# Reading a nanobody interface on a bacterial arsenate reductase

What does the binder cover? It covers a patch made of an acidic helix, the edges of nearby strands and the loop that leads into the helix. The target is an arsenate reductase of the glutaredoxin type from Bacteroidota, and the binder is a nanobody. All structures and outcomes here are computed by a structure prediction model, not measured, and real binding may differ.

Target sequence: MMIQILHNNRCSKSRCALQYLENEHIAHQVIPYLENPLNKEELRELINKLGITPEALVRKNEAVYKEHYQDKTFSDEEWISILTENPILIERPIVIKGNKAVIGRPLETVVELLKA

Starting nanobody sequence: QVQLVESGGGSVQAGGSLRLSCAASGNVSSIIAVGWFRQAPGKEREGVAALRIDLGFTYYADSVKGRFTVSLDNAKNTVYLQMNSLKPEDTALYYCAAVGVLRPGNRLDPSQYDYWGQGTQVTVSA

This is the structural model for those sequences.
Amino acid sequence: MMIQILHNNRCSKSRCALQYLENEHIAHQVIPYLENPLNKEELRELINKLGITPEALVRKNEAVYKEHYQDKTFSDEEWISILTENPILIERPIVIKGNKAVIGRPLETVVELLKA
Amino acid sequence: QVQLVESGGGSVQAGGSLRLSCAASGNVSSIIAVGWFRQAPGKEREGVAALRIDLGFTYYADSVKGRFTVSLDNAKNTVYLQMNSLKPEDTALYYCAAVGVLRPGNRLDPSQYDYWGQGTQVTVSA
């Protein structure tokens, strides 16, 4: 079973999770989601594997969030549209194992996923 | 670049099965998504099934869900379309397609794909 990691090389937590996979010799596929973004169907599937709300995936410290979305209320489908159109808003890293996924913050979430 | 060659088409009676193959050659490591498309006479080309390789996600047209399965054999660089419970309306020229850089939108949209095979005919008789 292949492990996937949604990765941003400019993010220290993302690099930490990737390094863990490499050090443990765990076969994995890197998903450069900023260059090859998820569409709505793919994002819905990811959120289902994460078991969270779409809003919980949103990075609220990003400029695009503060300019356009701060202090507003959106439905789950609206958040999915927003995240699809603004991939930088998607929290990273995300590690996927089969039908489950975790946000790798802290790294221990990744360790627990891979033991299951 | 990438060359795609379909095979496995033919004639079958309704209710039958066929497995299409799409052999990829050239710079195959650059491919991130593959899809199967079909075009019946007098109709527009439509998406049938697709696979986003890095995520392992599959996509199916509503008309084929539960009957068709797309899969990939990495060792052979070959994409398969298993077609079960075939119907006369499945009669078409079937194309394999691939792409190395994803665009926003539906993975069953032909505009998502850069590389195309020449097609293999599937004919389903009543």

Residues are numbered sequentially along each chain, not by an antibody scheme. On the target, the helix offers E41, E42, E45 and K49, the loop runs through E35, N36, P37, L38 and N39, and the strands add Q4, Q29 and I31. The patch is therefore rich in negative charge, with some polar and greasy surface beside it. The nanobody meets it mainly with CDR2 and CDR3, while CDR1 sits at the margin. The starting design is the first reference.

## R107Q

What happens when the arginine at position 107, in CDR3, becomes glutamine, which is polar but uncharged?

Result: The variant is expected to be a much weaker binder, so the reference stays. In the reference, R107 forms a salt bridge with target E42. The model finds no pose for the variant that it trusts, so no new contacts can be read. Glutamine cannot form a salt bridge, and that loss probably matters beside so acidic a helix.

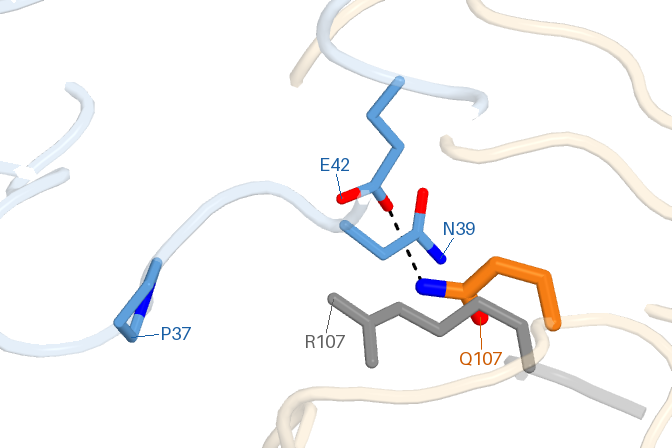
Close-up of R107Q, old side chain gray and new one orange, with target residues P37, N39 and E42 in blue. Dashes in these pictures mark polar contacts in a single prediction; some don't hold up in repeat predictions, and the text doesn't count them.

## R52K/L102N

Can lysine stand in for arginine at position 52 in CDR2, while L102 in CDR3 becomes asparagine?

Result: Predicted binding is far weaker, and the reference is unchanged. R52 hydrogen-bonds to the backbone of target N36 and P37, and it packs against E42 and forms a salt bridge with it. L102 only grazes N36 and P37. The variant's pose is too uncertain to interpret. Lysine keeps the positive charge, so charge alone may not be enough at position 52, but the paired substitution leaves the cause open.

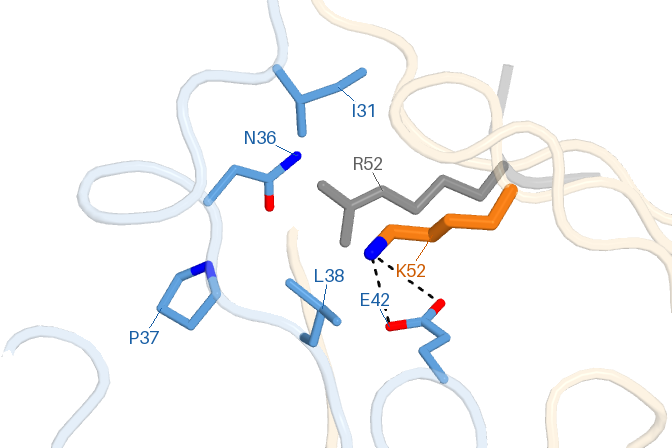
Close-up of R52K, with target residues I31, N36, P37, L38 and E42.

## R52F/Y59V

How does CDR2 fare with phenylalanine at position 52 and valine at position 59?

Result: This is expected to be a much weaker binder, and it is not carried forward. The reference has R52 bound to the N36 and P37 backbone and to E42, while Y59 hydrogen-bonds to E42 and packs on it. No reliable pose emerges for the variant. Both new side chains are nonpolar, which likely suits an acidic surface poorly, though the two effects cannot be separated.

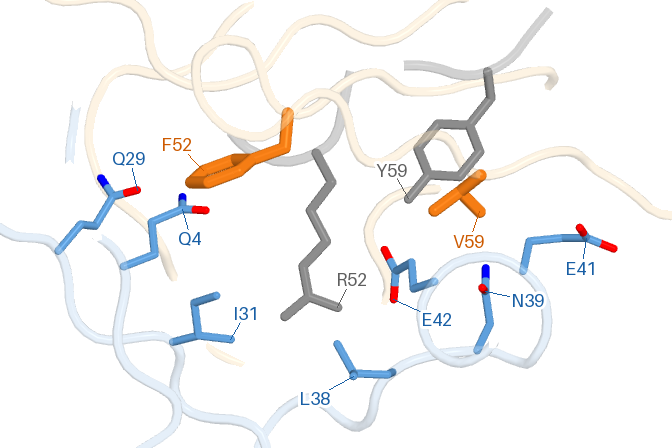
Close-up of R52F and Y59V, with target residues Q4, Q29, I31, L38, N39, E41 and E42.

## R52N

What if position 52 alone changes, from arginine to the shorter, uncharged asparagine?

Result: Predicted binding is again far weaker, and the reference holds. With nothing else altered, this loss belongs to R52 itself, the residue that reaches both the N36 and P37 backbone and the E42 side chain. The model does not place the variant with confidence. The likely reason is the missing positive charge opposite E42.

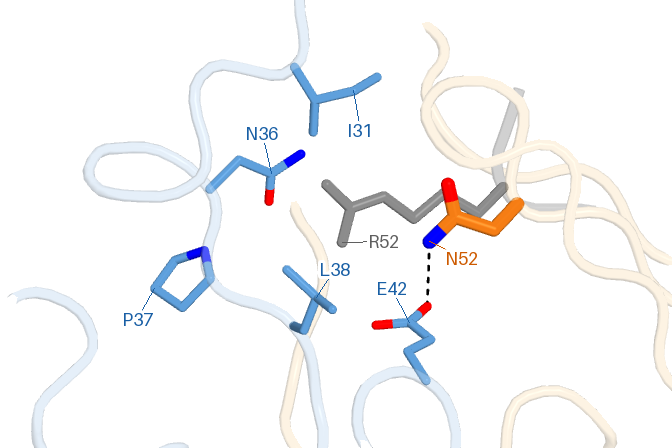
Close-up of R52N, with target residues I31, N36, P37, L38 and E42.

## G100L/V101R

What do a leucine at position 100 and an arginine at position 101 do in CDR3?

Result: The variant is expected to be a much stronger binder and becomes the new reference. G100 has no steady target contact and V101 only skims N36. Afterward, L100 lightly touches N36, and the R101 side chain hydrogen-bonds to the backbone of E35. Elsewhere, the backbones of D54 and L55 gain hydrogen bonds to target Q4, and L102 now packs on N36. A positive side chain plausibly suits this acidic neighborhood, but the pair shares the credit.

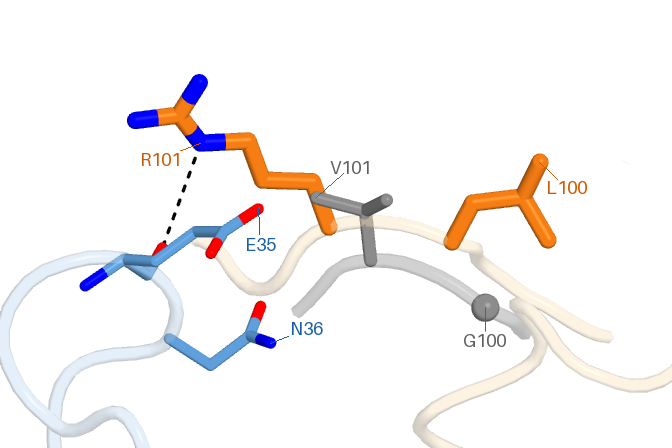
Close-up of V101R and G100L, with target residues E35 and N36.

## I32A

Does trimming the isoleucine at position 32, in CDR1, down to alanine change anything?

Result: Predicted binding is stronger, and A32 joins the reference. The contacts do not explain why. Both the old and the new side chain merely brush N36, and the R101 hydrogen bond to the E35 backbone even disappears from the model. What can be said is that a bulky greasy side chain does not appear to be needed here.

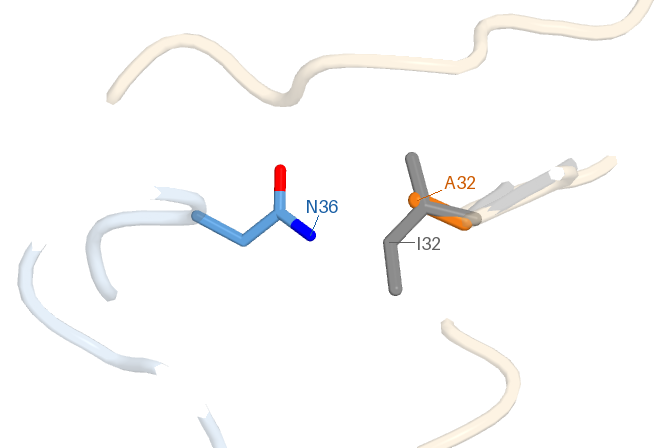
Close-up of I32A, with target residue N36.

## Y59F/L102I

What follows when Y59 in CDR2 loses only its hydroxyl, and L102 in CDR3 becomes the similarly greasy isoleucine?

Result: It is expected to be a much weaker binder, so both substitutions are dropped. F59 still packs on E41 and E42, but the hydrogen bond to E42 is gone. L102 gives up its backbone hydrogen bond to N36 and its packing there, leaving I102 with a faint touch on P37. Other losses include the hydrogen bonds from D54 and L55 to Q4 and from R107 to the P37 backbone. New packing by R52 and F57 does not make up for this. Losing a polar group beside glutamates may contribute, but neither substitution is isolated.

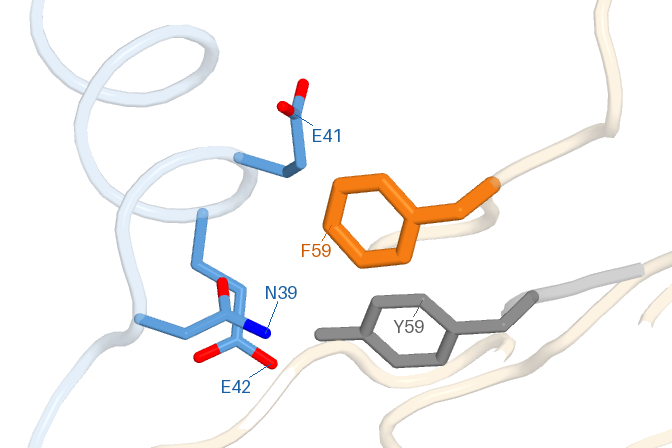
Close-up of Y59F, with target residues N39, E41 and E42.

## R52G/F57M

Can CDR2 do without a side chain at position 52 if F57 also becomes the flexible methionine?

Result: Predicted binding is far weaker, and the reference stays. Before the change, R52 holds the N36 and P37 backbone and pairs with E42, while F57 packs on E42 and E45. The model offers no dependable pose afterward. Glycine removes the charge entirely, a likely part of the problem, but the share due to methionine is unknown.

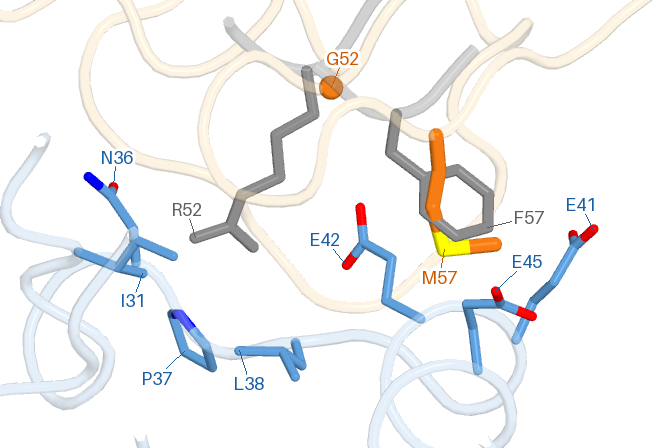
Close-up of F57M and R52G, with target residues I31, N36, P37, L38, E41, E42 and E45.

## F57R

Would a positive charge at position 57, facing glutamates, serve better than the phenylalanine ring?

Result: No gain appears; the variant is expected to be a much weaker binder and is set aside. F57 packs on E42 and E45, whereas R57 lies away from them and just reaches E85. The D54 backbone hydrogen bond to Q4 and the packing of Y59 on E41 also vanish. Opposite charge is evidently not sufficient here in the model, and the loss of a large aromatic surface is the probable reason.

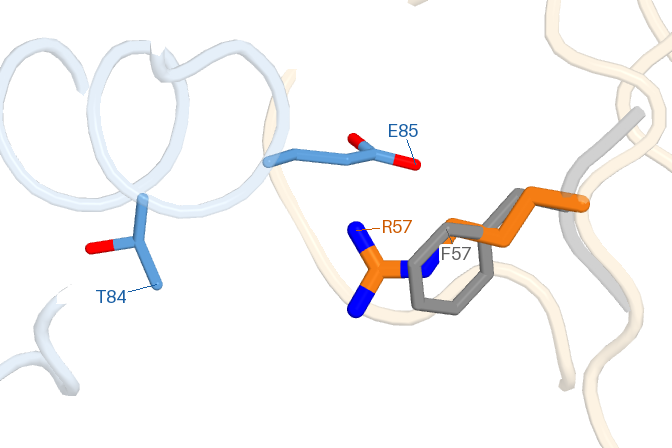
Close-up of F57R, with the old binder laid onto the new pose and target residues T84 and E85.

## R107Q on the updated reference

Does glutamine at position 107 behave differently now that the reference carries A32, L100 and R101?

Result: Predicted binding is still far weaker, and R107 is kept. In this reference R107 does more than before: it hydrogen-bonds to the P37 backbone, packs on N39 and forms a salt bridge with E42. Q107 only grazes N39, and the G105 backbone hydrogen bond to N39 is lost. R52, L55 and Y59 pick up new contacts with E42, L38 and N39, yet these do not compensate. The absent charge remains the simplest explanation.

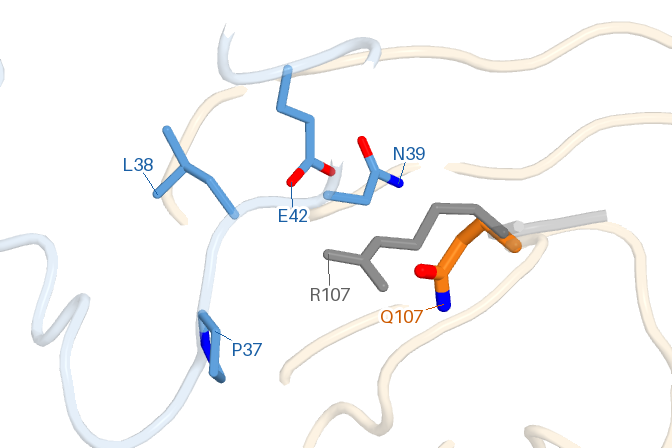
Close-up of R107Q, with target residues P37, L38, N39 and E42.

## V28T

What does a polar threonine do in place of valine at position 28, in CDR1?

Result: Predicted binding is essentially unchanged, and the reference stays as it is. Neither V28 nor T28 has a steady contact with the target, which fits the flat outcome.

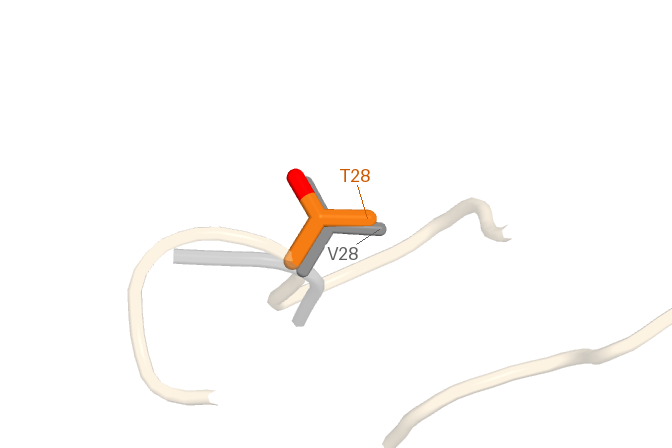
Close-up of V28T, where no target residue is close enough to be drawn.

## L100D

How much does the greasy side chain at position 100 in CDR3 matter if aspartate replaces it?

Result: The variant is expected to bind about as well as the reference, which is retained. L100 and D100 both touch N36 only lightly. The side chain probably sits far enough out that even a negative charge costs little.

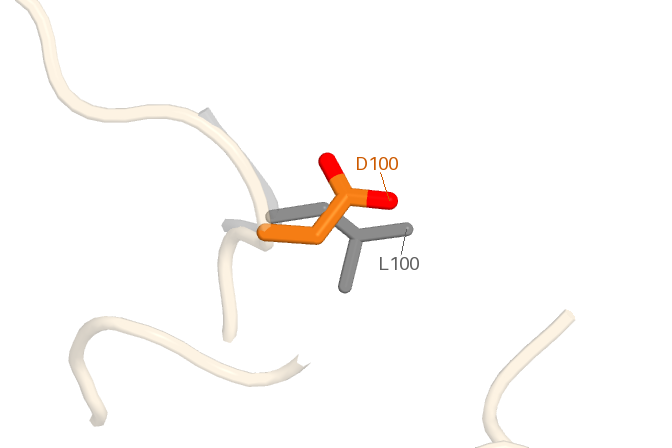
Close-up of L100D, where no target residue is close enough to be drawn.

## Y59H/G105S

What changes when Y59 in CDR2 becomes histidine and G105 in CDR3 becomes serine?

Result: This is expected to be a stronger binder, and it becomes the reference. Y59 packs on E41 and E42 and hydrogen-bonds to E42; H59 keeps the packing and hydrogen-bonds to both glutamates. S105 preserves the backbone hydrogen bond to N39. F57 gains packing on K49 and P104 on P37, while L55 loses its packing on E42. A polar ring plausibly suits the paired glutamates, but the two substitutions are not tested apart.

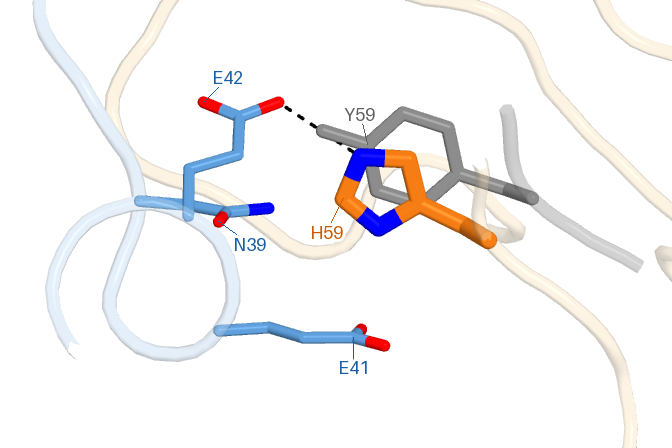
Close-up of Y59H, with target residues N39, E41 and E42.

## F57L/L102Q

Can a smaller greasy residue replace F57 in CDR2 while L102 in CDR3 turns polar?

Result: Predicted binding is far weaker, and neither substitution is kept. F57 packs on E42, E45 and K49, but L57 reaches only E42. Q102 retains the backbone hydrogen bond to N36 and loses the packing. Reduced nonpolar surface at both positions is a reasonable inference, with no way to divide the blame.

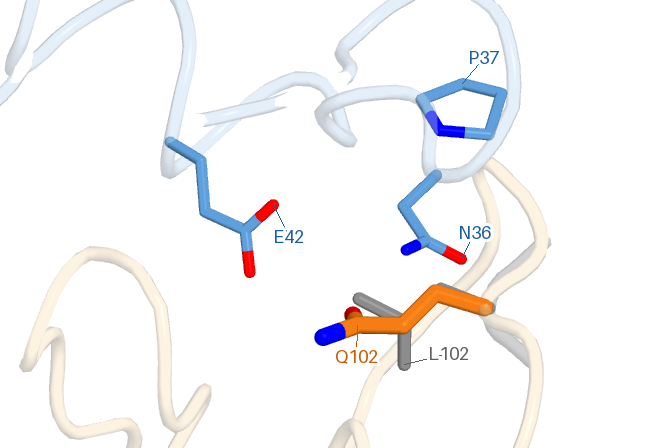
Close-up of L102Q, with target residues N36, P37 and E42.

## A32T/P104W

What happens with threonine at position 32 in CDR1 and a large tryptophan at position 104 in CDR3?

Result: The variant is expected to be a much weaker binder, so A32 and P104 remain. The listed contacts do not show why: position 32 still skims N36, and both P104 and W104 pack on P37 and T84.

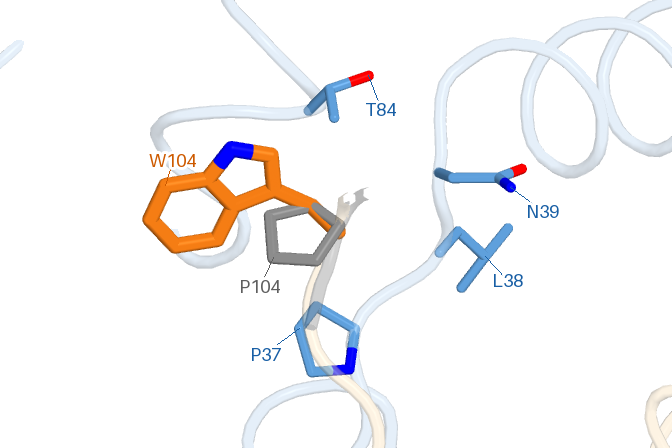
Close-up of P104W, with target residues P37, L38, N39 and T84.

## R107Y

Could an aromatic ring take over from arginine at position 107 in CDR3?

Result: Predicted binding is far weaker, and the reference stands. R107 hydrogen-bonds to the P37 backbone, packs on N39 and forms a salt bridge with E42. No trustworthy pose is found with Y107. Like glutamine, tyrosine lacks the positive charge that E42 appears to call for.

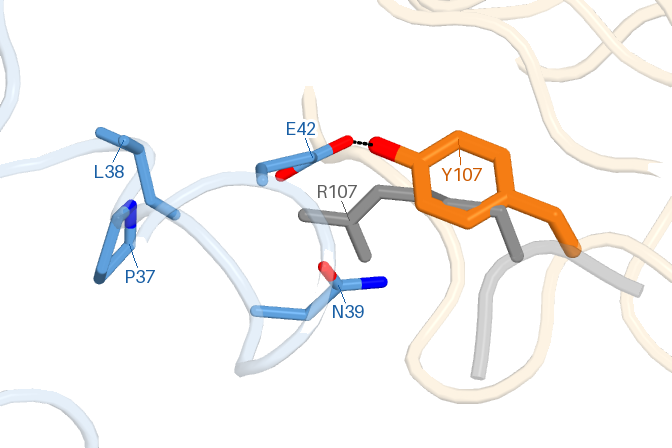
Close-up of R107Y, with target residues P37, L38, N39 and E42.

## The final design

Which design is the overall best? It is the one carrying I32A, Y59H, G100L, V101R and G105S, and it is expected to be a much stronger binder than the starting nanobody.

Final nanobody sequence: QVQLVESGGGSVQAGGSLRLSCAASGNVSSIAAVGWFRQAPGKEREGVAALRIDLGFTHYADSVKGRFTVSLDNAKNTVYLQMNSLKPEDTALYYCAAVLRLRPSNRLDPSQYDYWGQGTQVTVSA

Its predicted interface is confident. R52 and R107 both form salt bridges with E42, and the R101 hydrogen bond to the E35 backbone is present in this model.

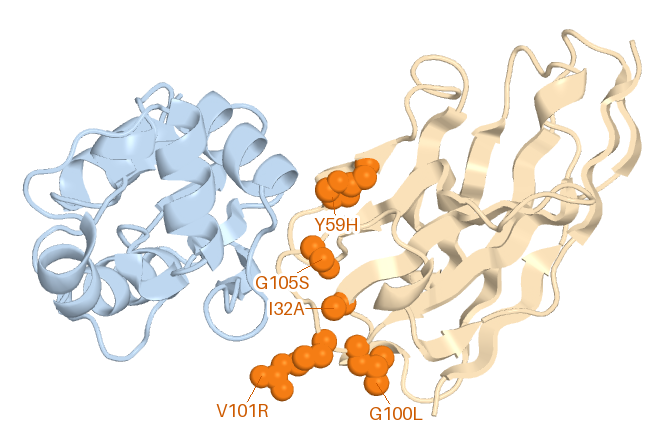
The whole final complex, target pale blue and binder pale orange, with the side chains that differ from the start shown as orange spheres.

## What this target wants from a binder

Which positions carry the interface? The predictions favor arginine at both 52 and 107, where it meets E42 and the backbone of the N36–P37 loop. Every replacement tried at either position is predicted to be far weaker, including R52N and R107Q alone; lysine at 52 is tested only alongside another substitution.

What else helps? Position 57 favors a large aromatic side chain over E42, E45 and K49. Arginine fails there alone, while methionine and leucine fail only in company. Position 59 seems to want a ring with a polar group facing E41 and E42, though all its evidence comes from paired substitutions. Leucine at 102 looks worth keeping for its contact with N36, with the same caution. Arginine at 101 is promising near E35, but its gain is shared with L100, and position 100 itself tolerates aspartate.

What is best avoided? The predictions advise against removing charge at 52 or 107, and against trading the ring at 57 for charge. Alanine suits position 32 better than isoleucine, for reasons the contacts do not reveal. Position 28 appears free to vary between valine and threonine, and the cost of tryptophan at 104 is unresolved.